Student: A methionine sits among charged neighbours on a helix of the target, glutaredoxin from Atlauavirus. That helix and the loops around it form the site for an antibody Fv.

The target sequence is MYTLYSKLNCSHCKAIENVFDLKNIPYTKKTLGLDFTKVEFMEQFGRTTFPRVVSNEGVVLGGASETVKILKEQGIL

The starting Fv is VH: QVQLVQSGSEVKKPGASVTVSCKASGYTFTKRGIHWVRQAPGQGLEWIGWINPANGETNYGQKFEDRVSMTRETSISTAYMELRSLRSDDTAVYYCLTLPFSPNSLNAYWGQGTLVTVSS VL: DIQMTQSPSTLSASVGDRVTITCRASQTIYIQLAWYQQKPGKAPNILIYKASNLINGVPARFSGGGSGTEFTLTISGLQPDDFATYYCQQLYSVHLTFGQGTKVEIK

In silico complex, binder last:
């Protein structure tokens, strides 16, 4: 199960959500302001952009494009 | 138990620099950001900046951007704040702190404070 | 930066009173607000995080509420130990900001 760190009005966030939904990949979505703060995001990921996807084992896959690439290489997509 | 222990008080002349240290214990130093806040006598709390100990990234308040440097030494779990070109209105108690970061461990921890007095 | 405005600046009350302190943010911070108590010569102590979650060990007479831009701290049945200065702090943005403080004084 993956964790998606997202924010409102984020096209790349929606894109990876759509991929996960379409492929029935289980995930939990966390939303900036509701579930975490900008400081918490930066402490976990450094200075970077939304989204960030993390595996159940705690491995950071990256943003939407990086996540799709990795999951294709692993045969999940 | 989480502890933040700061260096002792300082007396400085205008134009000098001061460095305040903040040694952390009781948690993994690189997992929590260190914020610096000051409080002038009889005044409220003013945020100065933040450092991510894992990678050294910083963010400074606009008022301090040209005069402050925040660093850390991960091997001794210590953060540092240097304030340069001191003026008399920099007289304050300076605090380091961590913010709450999980639902079950939501305390903010503050250092004991360091009084910096700037006078001619 | 997100401005935090507390009211009132000073509040006079008696032991046993119910007091309410208000904190207003210049933009939405969702629920990302903390409340602190500070006594003279001491560092602040956190009371409430994420608007309404009481920190472990804080007396139940303290409660927090609100979301978005308007928040409250309420002390029900004020005790002698509660005469102090209270600050709100937004946790939402990187550039953290505090309210200017509310001093609760004995009447």
């Amino acid at each position: 199960m993956y964790t998606l760190y997202s924010k409102l009005n984020c096209s790349h966030c929606k894109a990876i959500e759509n991929v996960f939904d379409l492929k029935n990949i289980p995930y939990t979505k966390k939303t900036l302001g509701l579930d975490f703060t900008k400081v918490e995001f930066m402490e976990q990921f450094g200075r970077t952009t939304f989204p960030r996807v993390v595996s159940n084992e705690g491995v950071v896959l990256g943003g939407a494009s990086e996540t799709v690439k990795i999951l294709k290489e692993q045969g999940i997509l | 138990q989480v502890q933040l222990v700061q260096s002792g008080s300082e007396v400085k002349k205008p134009g000098a620099s001061v460095t305040v240290s903040c040694k952390a214990s009781g948690y993994t130093f690189t997992k929590r950001g260190i914020h610096w806040v000051r409080q002038a006598p009889g005044q409220g709390l003013e945020w100065i900046g933040w450092i991510n100990p894992a990678n050294g990234e910083t963010n400074y308040g606009q008022k301090f951007e040209d005069r402050v440097s925040m660093t850390r030494e991960t091997s001794i779990s210590t953060a540092y704040m240097e304030l340069r070109s001191l003026r008399s209105d920099d007289t304050a108690v300076y605090y380091c702190l961590t913010l709450p970061f999980s639902p079950n461990s939501l305390n903010a921890y503050w250092g004991q404070g360091t009084l910096v007095t700037v006078s001619s | 930066d997100i401005q935090m405005t507390q009211s009132p600046s000073t509040l006079s009350a008696s032991v046993g009173d119910r007091v309410t302190i208000t904190c207003r943010a210049s933009q939405t911070i969702y629920i990302q607000l903390a409340w602190y108590q500070q006594k003279p010569g001491k560092a602040p102590n956190i009371l409430i995080y994420k608007a309404s979650n009481l920190i472990n060990g804080v007396p139940a007479r303290f409660s927090g509420g609100g979301s978005g831009t308007e928040f409250t701290l309420t002390i029900s049945g004020l005790q002698p130990d509660d005469f102090a200065t209270y600050y709100c702090q937004q946790l939402y943005s990187v550039h953290l900001t505090f309210g200017q403080g509310t001093k609760v004084e004995i009447k």

How should I read the results?

Tutor: Every structure and binding outcome here is a computational estimate, and none has been measured. Binder residues are marked HC for heavy chain or LC for light chain, while unmarked residues are the target's. Numbering runs sequentially along each chain. Each mutant is built on, and compared with, the best design so far, called the template.

Student: What does LC L91M do? The leucine, in CDR-L3, only grazes target T37.

Tutor: Computed binding goes down, so the starting design remains the template. The mutant cannot be placed reliably on the target, which leaves no contacts to explain the loss.

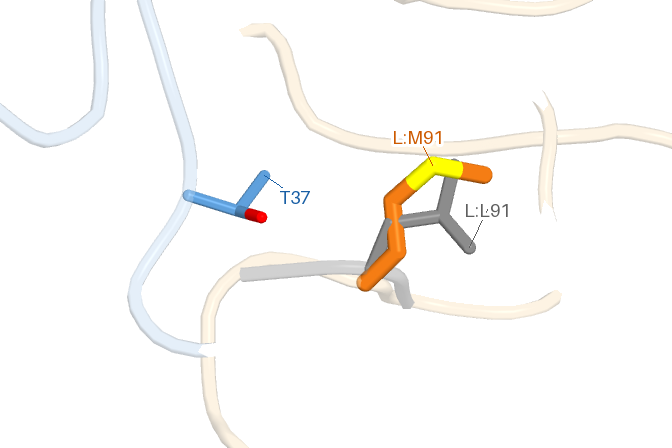
LC L91M beside target T37, with the old side chain in gray, the new one in orange and the target in blue. These views use one predicted model apiece and draw its polar contacts as dashes; only those that persist from model to model count as bonds in the text.

Student: And LC L91F + LC S93H? That changes the same leucine and a nearby serine that brushes V39.

Tutor: This mutant is predicted to bind far worse and is dropped. Its binding geometry is also uncertain. The rings may crowd CDR-L3, but neither can be blamed individually.

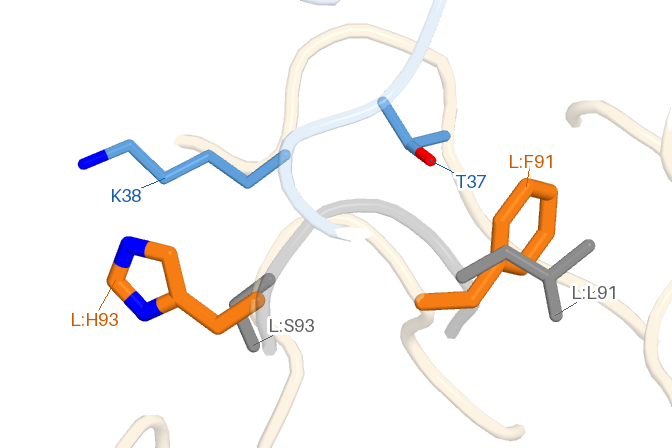
LC L91F + LC S93H with target T37 and K38.

Student: Between those positions, LC Y92 rests against G33 and shares a backbone hydrogen bond with K38. What about LC Y92Q?

Tutor: Predicted binding is about the same, and the tyrosine stays. Glutamine makes only glancing contact with L32, G33, T37 and K38, so the ring seems dispensable in this template.

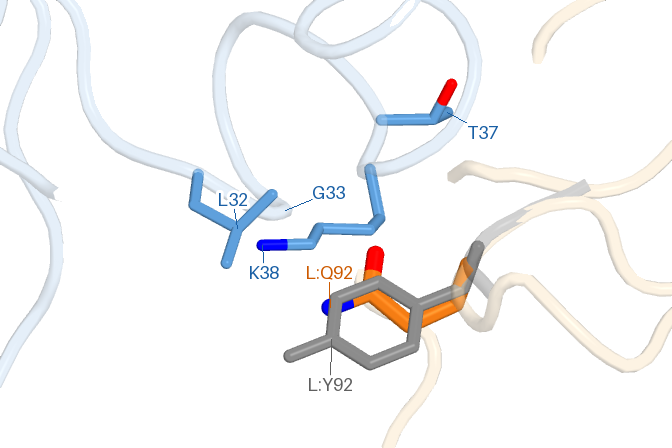
LC Y92Q with target L32, G33, T37 and K38.

Student: In CDR-L2, LC K50 just reaches D35. How does LC K50I fare?

Tutor: It is expected to reduce affinity and is not kept. There is no dependable model of the bound mutant, but removing a positive charge near an acidic residue plausibly costs some attraction.

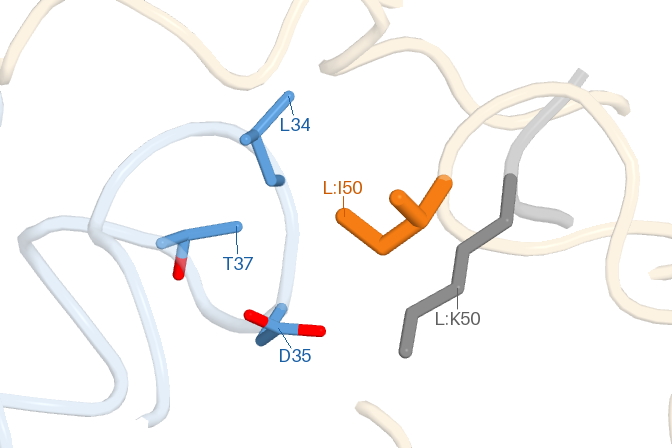
LC K50I with target L34, D35 and T37.

Student: What about HC A54S + HC E57D in CDR-H2? The alanine has no consistent target contact, while the glutamate lies against G46 and R47 and hydrogen-bonds to the R47 backbone.

Tutor: Computed binding goes up, and this mutant becomes the template. HC D57 lies against R47 and forms a salt bridge with it, while HC S54 makes no lasting contact. The shorter acid may position its charge better for the arginine, although the substitutions are not tested separately.

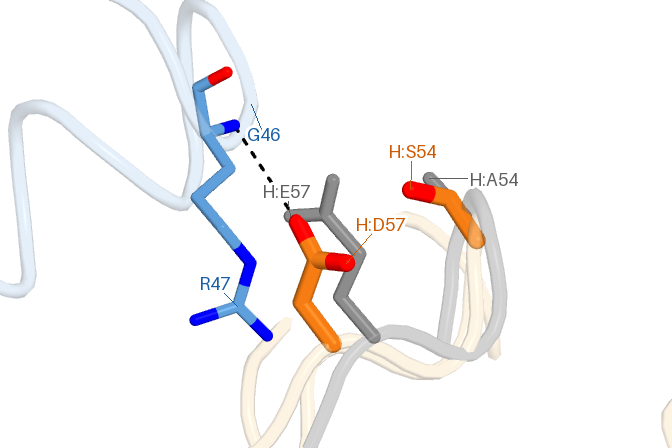
HC A54S + HC E57D with target G46 and R47.

Student: HC N52, in CDR-H2, skims M42 and E43. LC Q32, in CDR-L1, hydrogen-bonds to the G33 backbone and leans on T37. What comes of HC N52L + LC Q32M?

Tutor: Expected affinity hardly moves, so the template stands. The leucine covers M42 and E43, the methionine meets G33, L34, F36 and T37, and LC Y30 gains L8. However, HC W50 loses its hydrogen bond and packing with E43. New nonpolar contact may simply offset lost polar bonds.

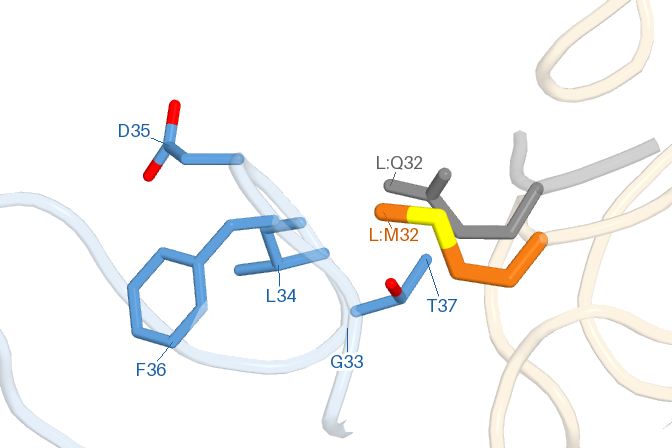
LC Q32M with target G33, L34, D35, F36 and T37.

Student: And HC N52L alone, replacing that light touch on M42 and E43?

Tutor: It is predicted to bind about as well as the template and is not adopted. The leucine contacts E43 and LC Y92 gains L32, but HC W50 again lets go of E43, and LC K50 loses a salt bridge to E40. This looks like another even trade.

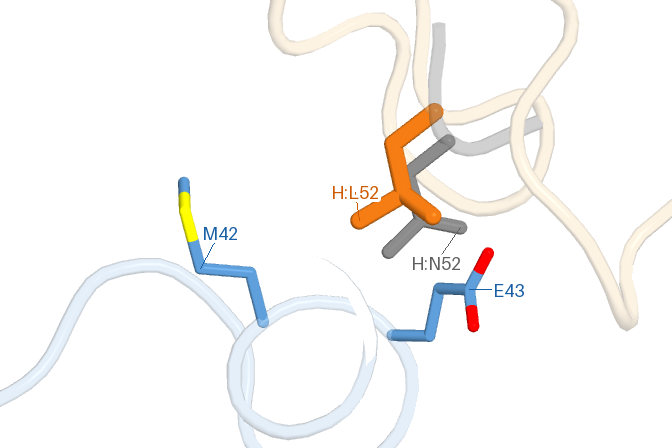
HC N52L with target M42 and E43.

Student: HC N59, also in CDR-H2, sits at the fringe of V39, M42 and R47. What does HC N59T do?

Tutor: Computed binding stays level, leaving the template as it is. Threonine hydrogen-bonds to R47, while HC F101 gains contact with E40 and LC V94 with M42. One small polar residue apparently serves as well as another here.

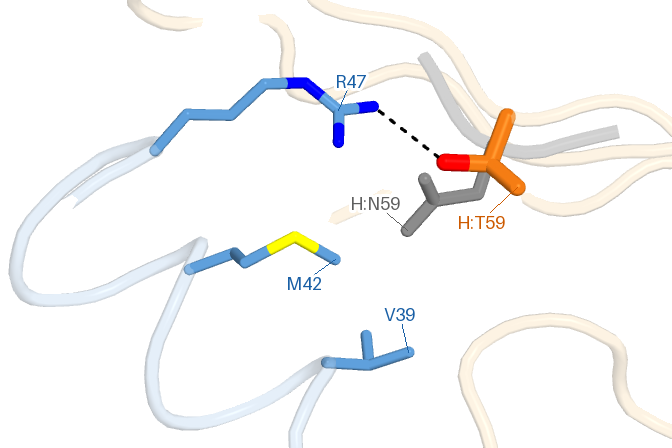
HC N59T with target V39, M42 and R47.

Student: How about HC T58Y + HC N59S, changing that asparagine and the adjacent threonine, which grazes R47?

Tutor: No real change in affinity is predicted, and neither is kept. HC Y58 hydrogen-bonds to R47 through its backbone, which needs no particular side chain, and HC S59 only brushes the arginine. LC Y30 and LC Y92 gain contacts, perhaps balanced by LC Y49 and LC K50 losing their bonds to E40.

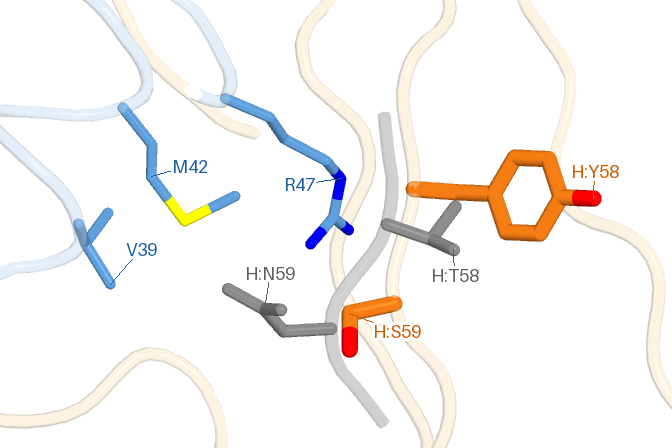
HC T58Y + HC N59S with target V39, M42 and R47.

Student: In CDR-L3, LC V94 rests on K38. What happens with LC V94L?

Tutor: The mutant is predicted to bind better and takes over as the template. Leucine keeps K38 and extends to V39 and M42, so its extra reach probably covers more of the helix's nonpolar face. Elsewhere, HC N52 bonds to the E43 backbone and LC Y92 engages L32 and the K38 backbone, while HC D57 loses packing with R47 and LC K50 its bridge to E40.

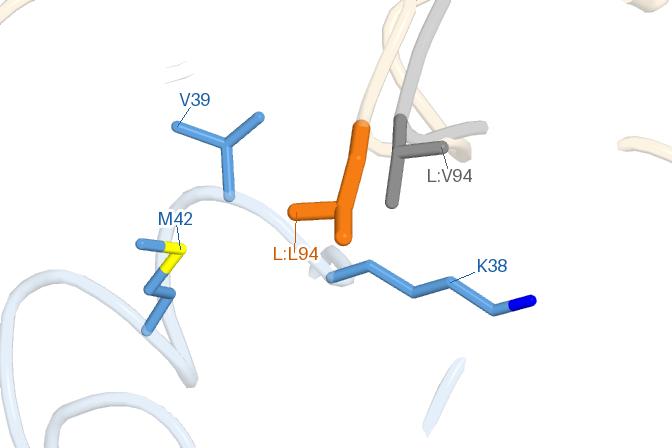
LC V94L with target K38, V39 and M42.

Student: HC S102 in CDR-H3 lightly touches D35 and E40, as LC I31 in CDR-L1 does G33 and L34. What about HC S102N + LC I31M?

Tutor: Computed binding falls, and the pair is discarded. Neither new residue holds a target contact, and LC Q32 loses its packing against G33. The fit along that target loop may loosen, through either substitution or both.

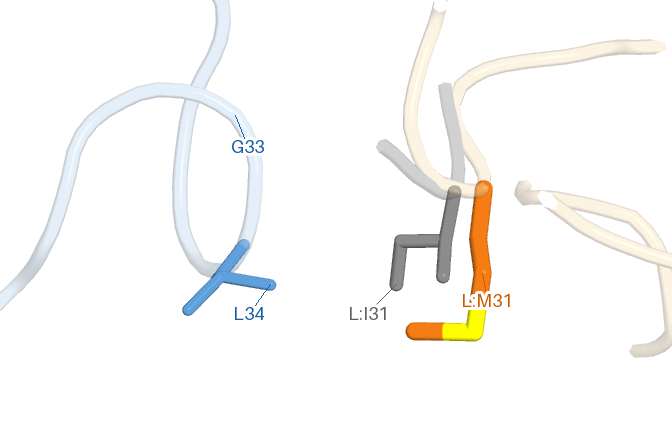
LC I31M with target G33 and L34.

Student: And HC P100I + LC Q32M? The CDR-H3 proline skims E40, while the glutamine lies against G33 and T37 and hydrogen-bonds to the G33 backbone.

Tutor: This pair is expected to enhance affinity greatly, and both enter the template. LC M32 stretches along G33, L34, D35, F36 and T37, whereas HC I100 has no stable target contact. HC H35 and LC L96 close on V39 and HC D57 bridges to R47, although HC W50 and HC N52 lose contacts with E43, and LC Y49 with E40.

Flexible methionine seems to suit the loop, but it brings no gain in its earlier pairing with HC N52L. The isoleucine may reshape CDR-H3, or the changed template may matter, so the credit belongs to the pair.

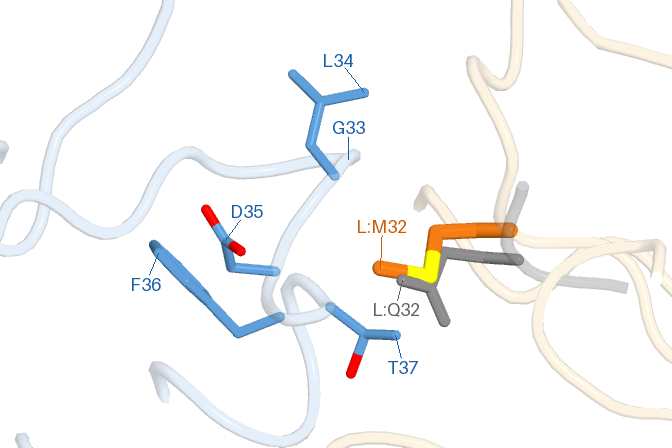
LC Q32M with target G33, L34, D35, F36 and T37.

Student: HC N104, in CDR-H3, makes no regular contact with the target. What does HC N104D do?

Tutor: Predicted binding is essentially unchanged, so the asparagine remains. Aspartate does not engage the target either, and its charge is probably too distant to matter.

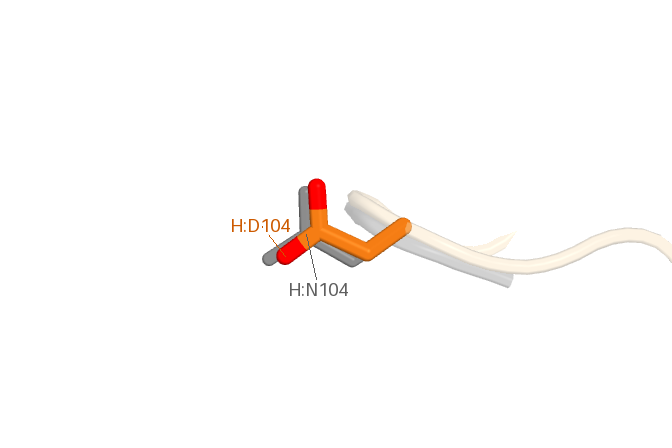
HC N104D, with no target residue close enough to be drawn.

Student: What about HC N59R + LC Y92F? Here the asparagine brushes M42 and R47, and the tyrosine lies against L32 and G33.

Tutor: The mutant is predicted to bind worse and is set aside. HC R59 brings a positive charge close to R47, while LC F92 preserves the ring's contacts and HC W50 gains a hydrogen bond to E43. Repulsion is the likeliest cause, consistent with neutral threonine and serine being tolerated, though the lost tyrosine hydroxyl could contribute.

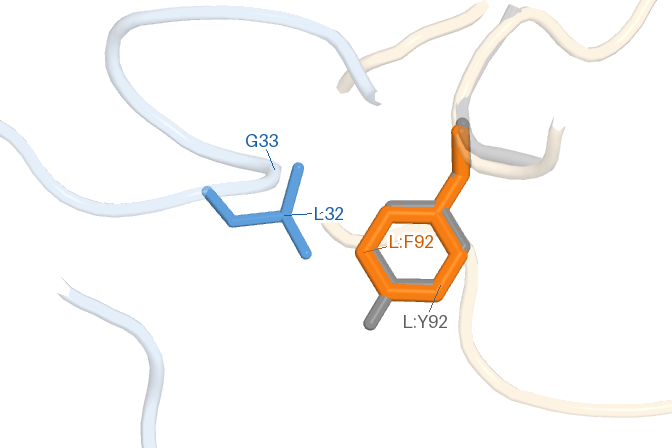
LC Y92F with target L32 and G33.

Student: LC Y30 in CDR-L1 covers L8, G33 and L34, and LC L96 in CDR-L3 meets V39. How does LC Y30D + LC L96F fare?

Tutor: Computed binding goes down sharply, and the template holds. LC D30 retains only G33. LC F96 still meets V39, but HC H35 loses that valine and LC Y92 loses L32. New hydrogen bonds from HC W50 and LC K50 evidently do not compensate. Uncovering the target's leucines, crowding V39, or both could explain the drop.

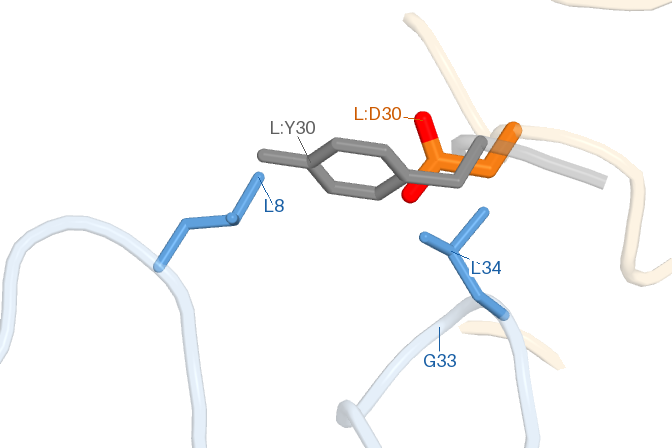
LC Y30D with target L8, G33 and L34.

Student: HC N52 still only skims M42 and E43. What does HC N52L do on the present template?

Tutor: Now it is expected to enhance affinity, and it is carried forward. Leucine settles against M42 and E43, and HC D57 also reaches M42. HC W50 has already given up its E43 contacts in this template, so the leucine may add packing without its earlier cost.

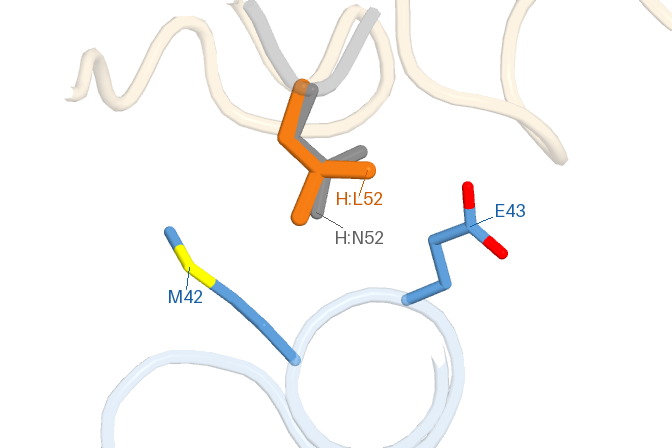
HC N52L with target M42 and E43.

Student: In CDR-H3, HC F101 presses against V39 and E40. What about HC F101L?

Tutor: Weaker binding is predicted, so phenylalanine stays. Leucine makes no persistent target contact, HC L52 and HC D57 both lose M42, and HC N59 loses its hydrogen bond to R47, though LC Y49 gains one to E40. The larger ring probably reaches the helix and helps seat the heavy chain.

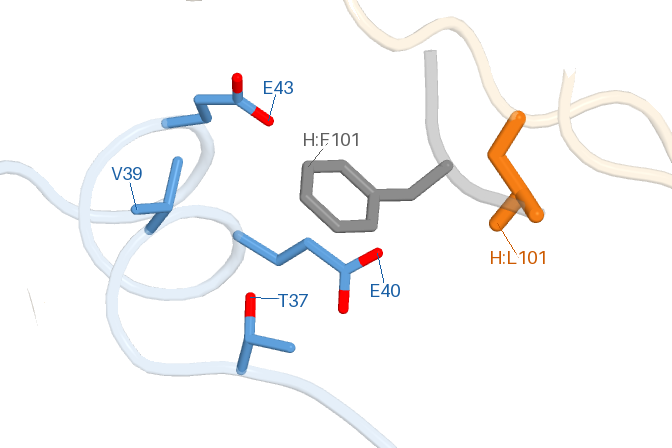
HC F101L with target T37, V39, E40 and E43.

Student: Which design comes out best overall?

Tutor: The one carrying HC N52L + HC A54S + HC E57D + HC P100I + LC Q32M + LC V94L. It is predicted to bind far better than the start, with a confidently modelled interface.

Its sequence is VH: QVQLVQSGSEVKKPGASVTVSCKASGYTFTKRGIHWVRQAPGQGLEWIGWILPSNGDTNYGQKFEDRVSMTRETSISTAYMELRSLRSDDTAVYYCLTLIFSPNSLNAYWGQGTLVTVSS VL: DIQMTQSPSTLSASVGDRVTITCRASQTIYIMLAWYQQKPGKAPNILIYKASNLINGVPARFSGGGSGTEFTLTISGLQPDDFATYYCQQLYSLHLTFGQGTKVEIK

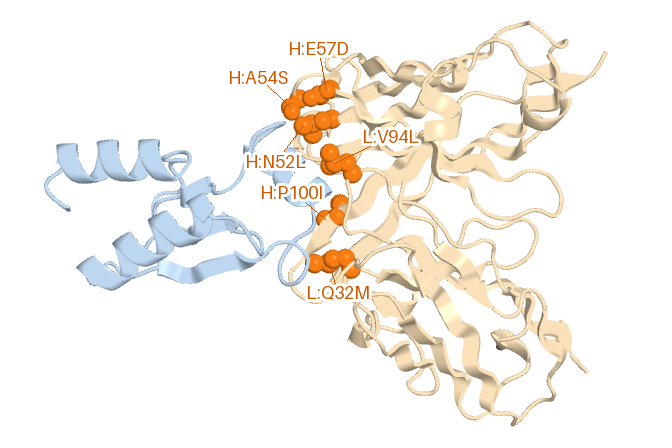
The whole final complex, with the target in pale blue, the binder in pale orange and side chains that differ from the start as orange spheres.

Student: So what does this target want from a binder?

Tutor: The predictions favor nonpolar cover over V39 and M42 on the helix, supplied by rings at HC H35, HC W50 and HC F101 and by leucines at HC L52, LC L94 and LC L96. Along the loop from L32 to T37, they favor aromatic LC Y30, which also reaches L8, alongside LC I31 and flexible LC M32, whose benefit appears only in combination with HC P100I.

Polar partners complete the modelled site. R47 takes a short acid at HC D57, with a small neutral neighbour such as HC N59, and E43 pairs with HC R32 and the backbone of HC G33.

The predictions argue against replacing LC L91 with larger residues, swapping LC K50 for a nonpolar one or shrinking HC F101. Less certainly, because the evidence comes from paired substitutions, they also disfavor positive charge beside R47, a small acid in place of LC Y30 and extra bulk at LC L96.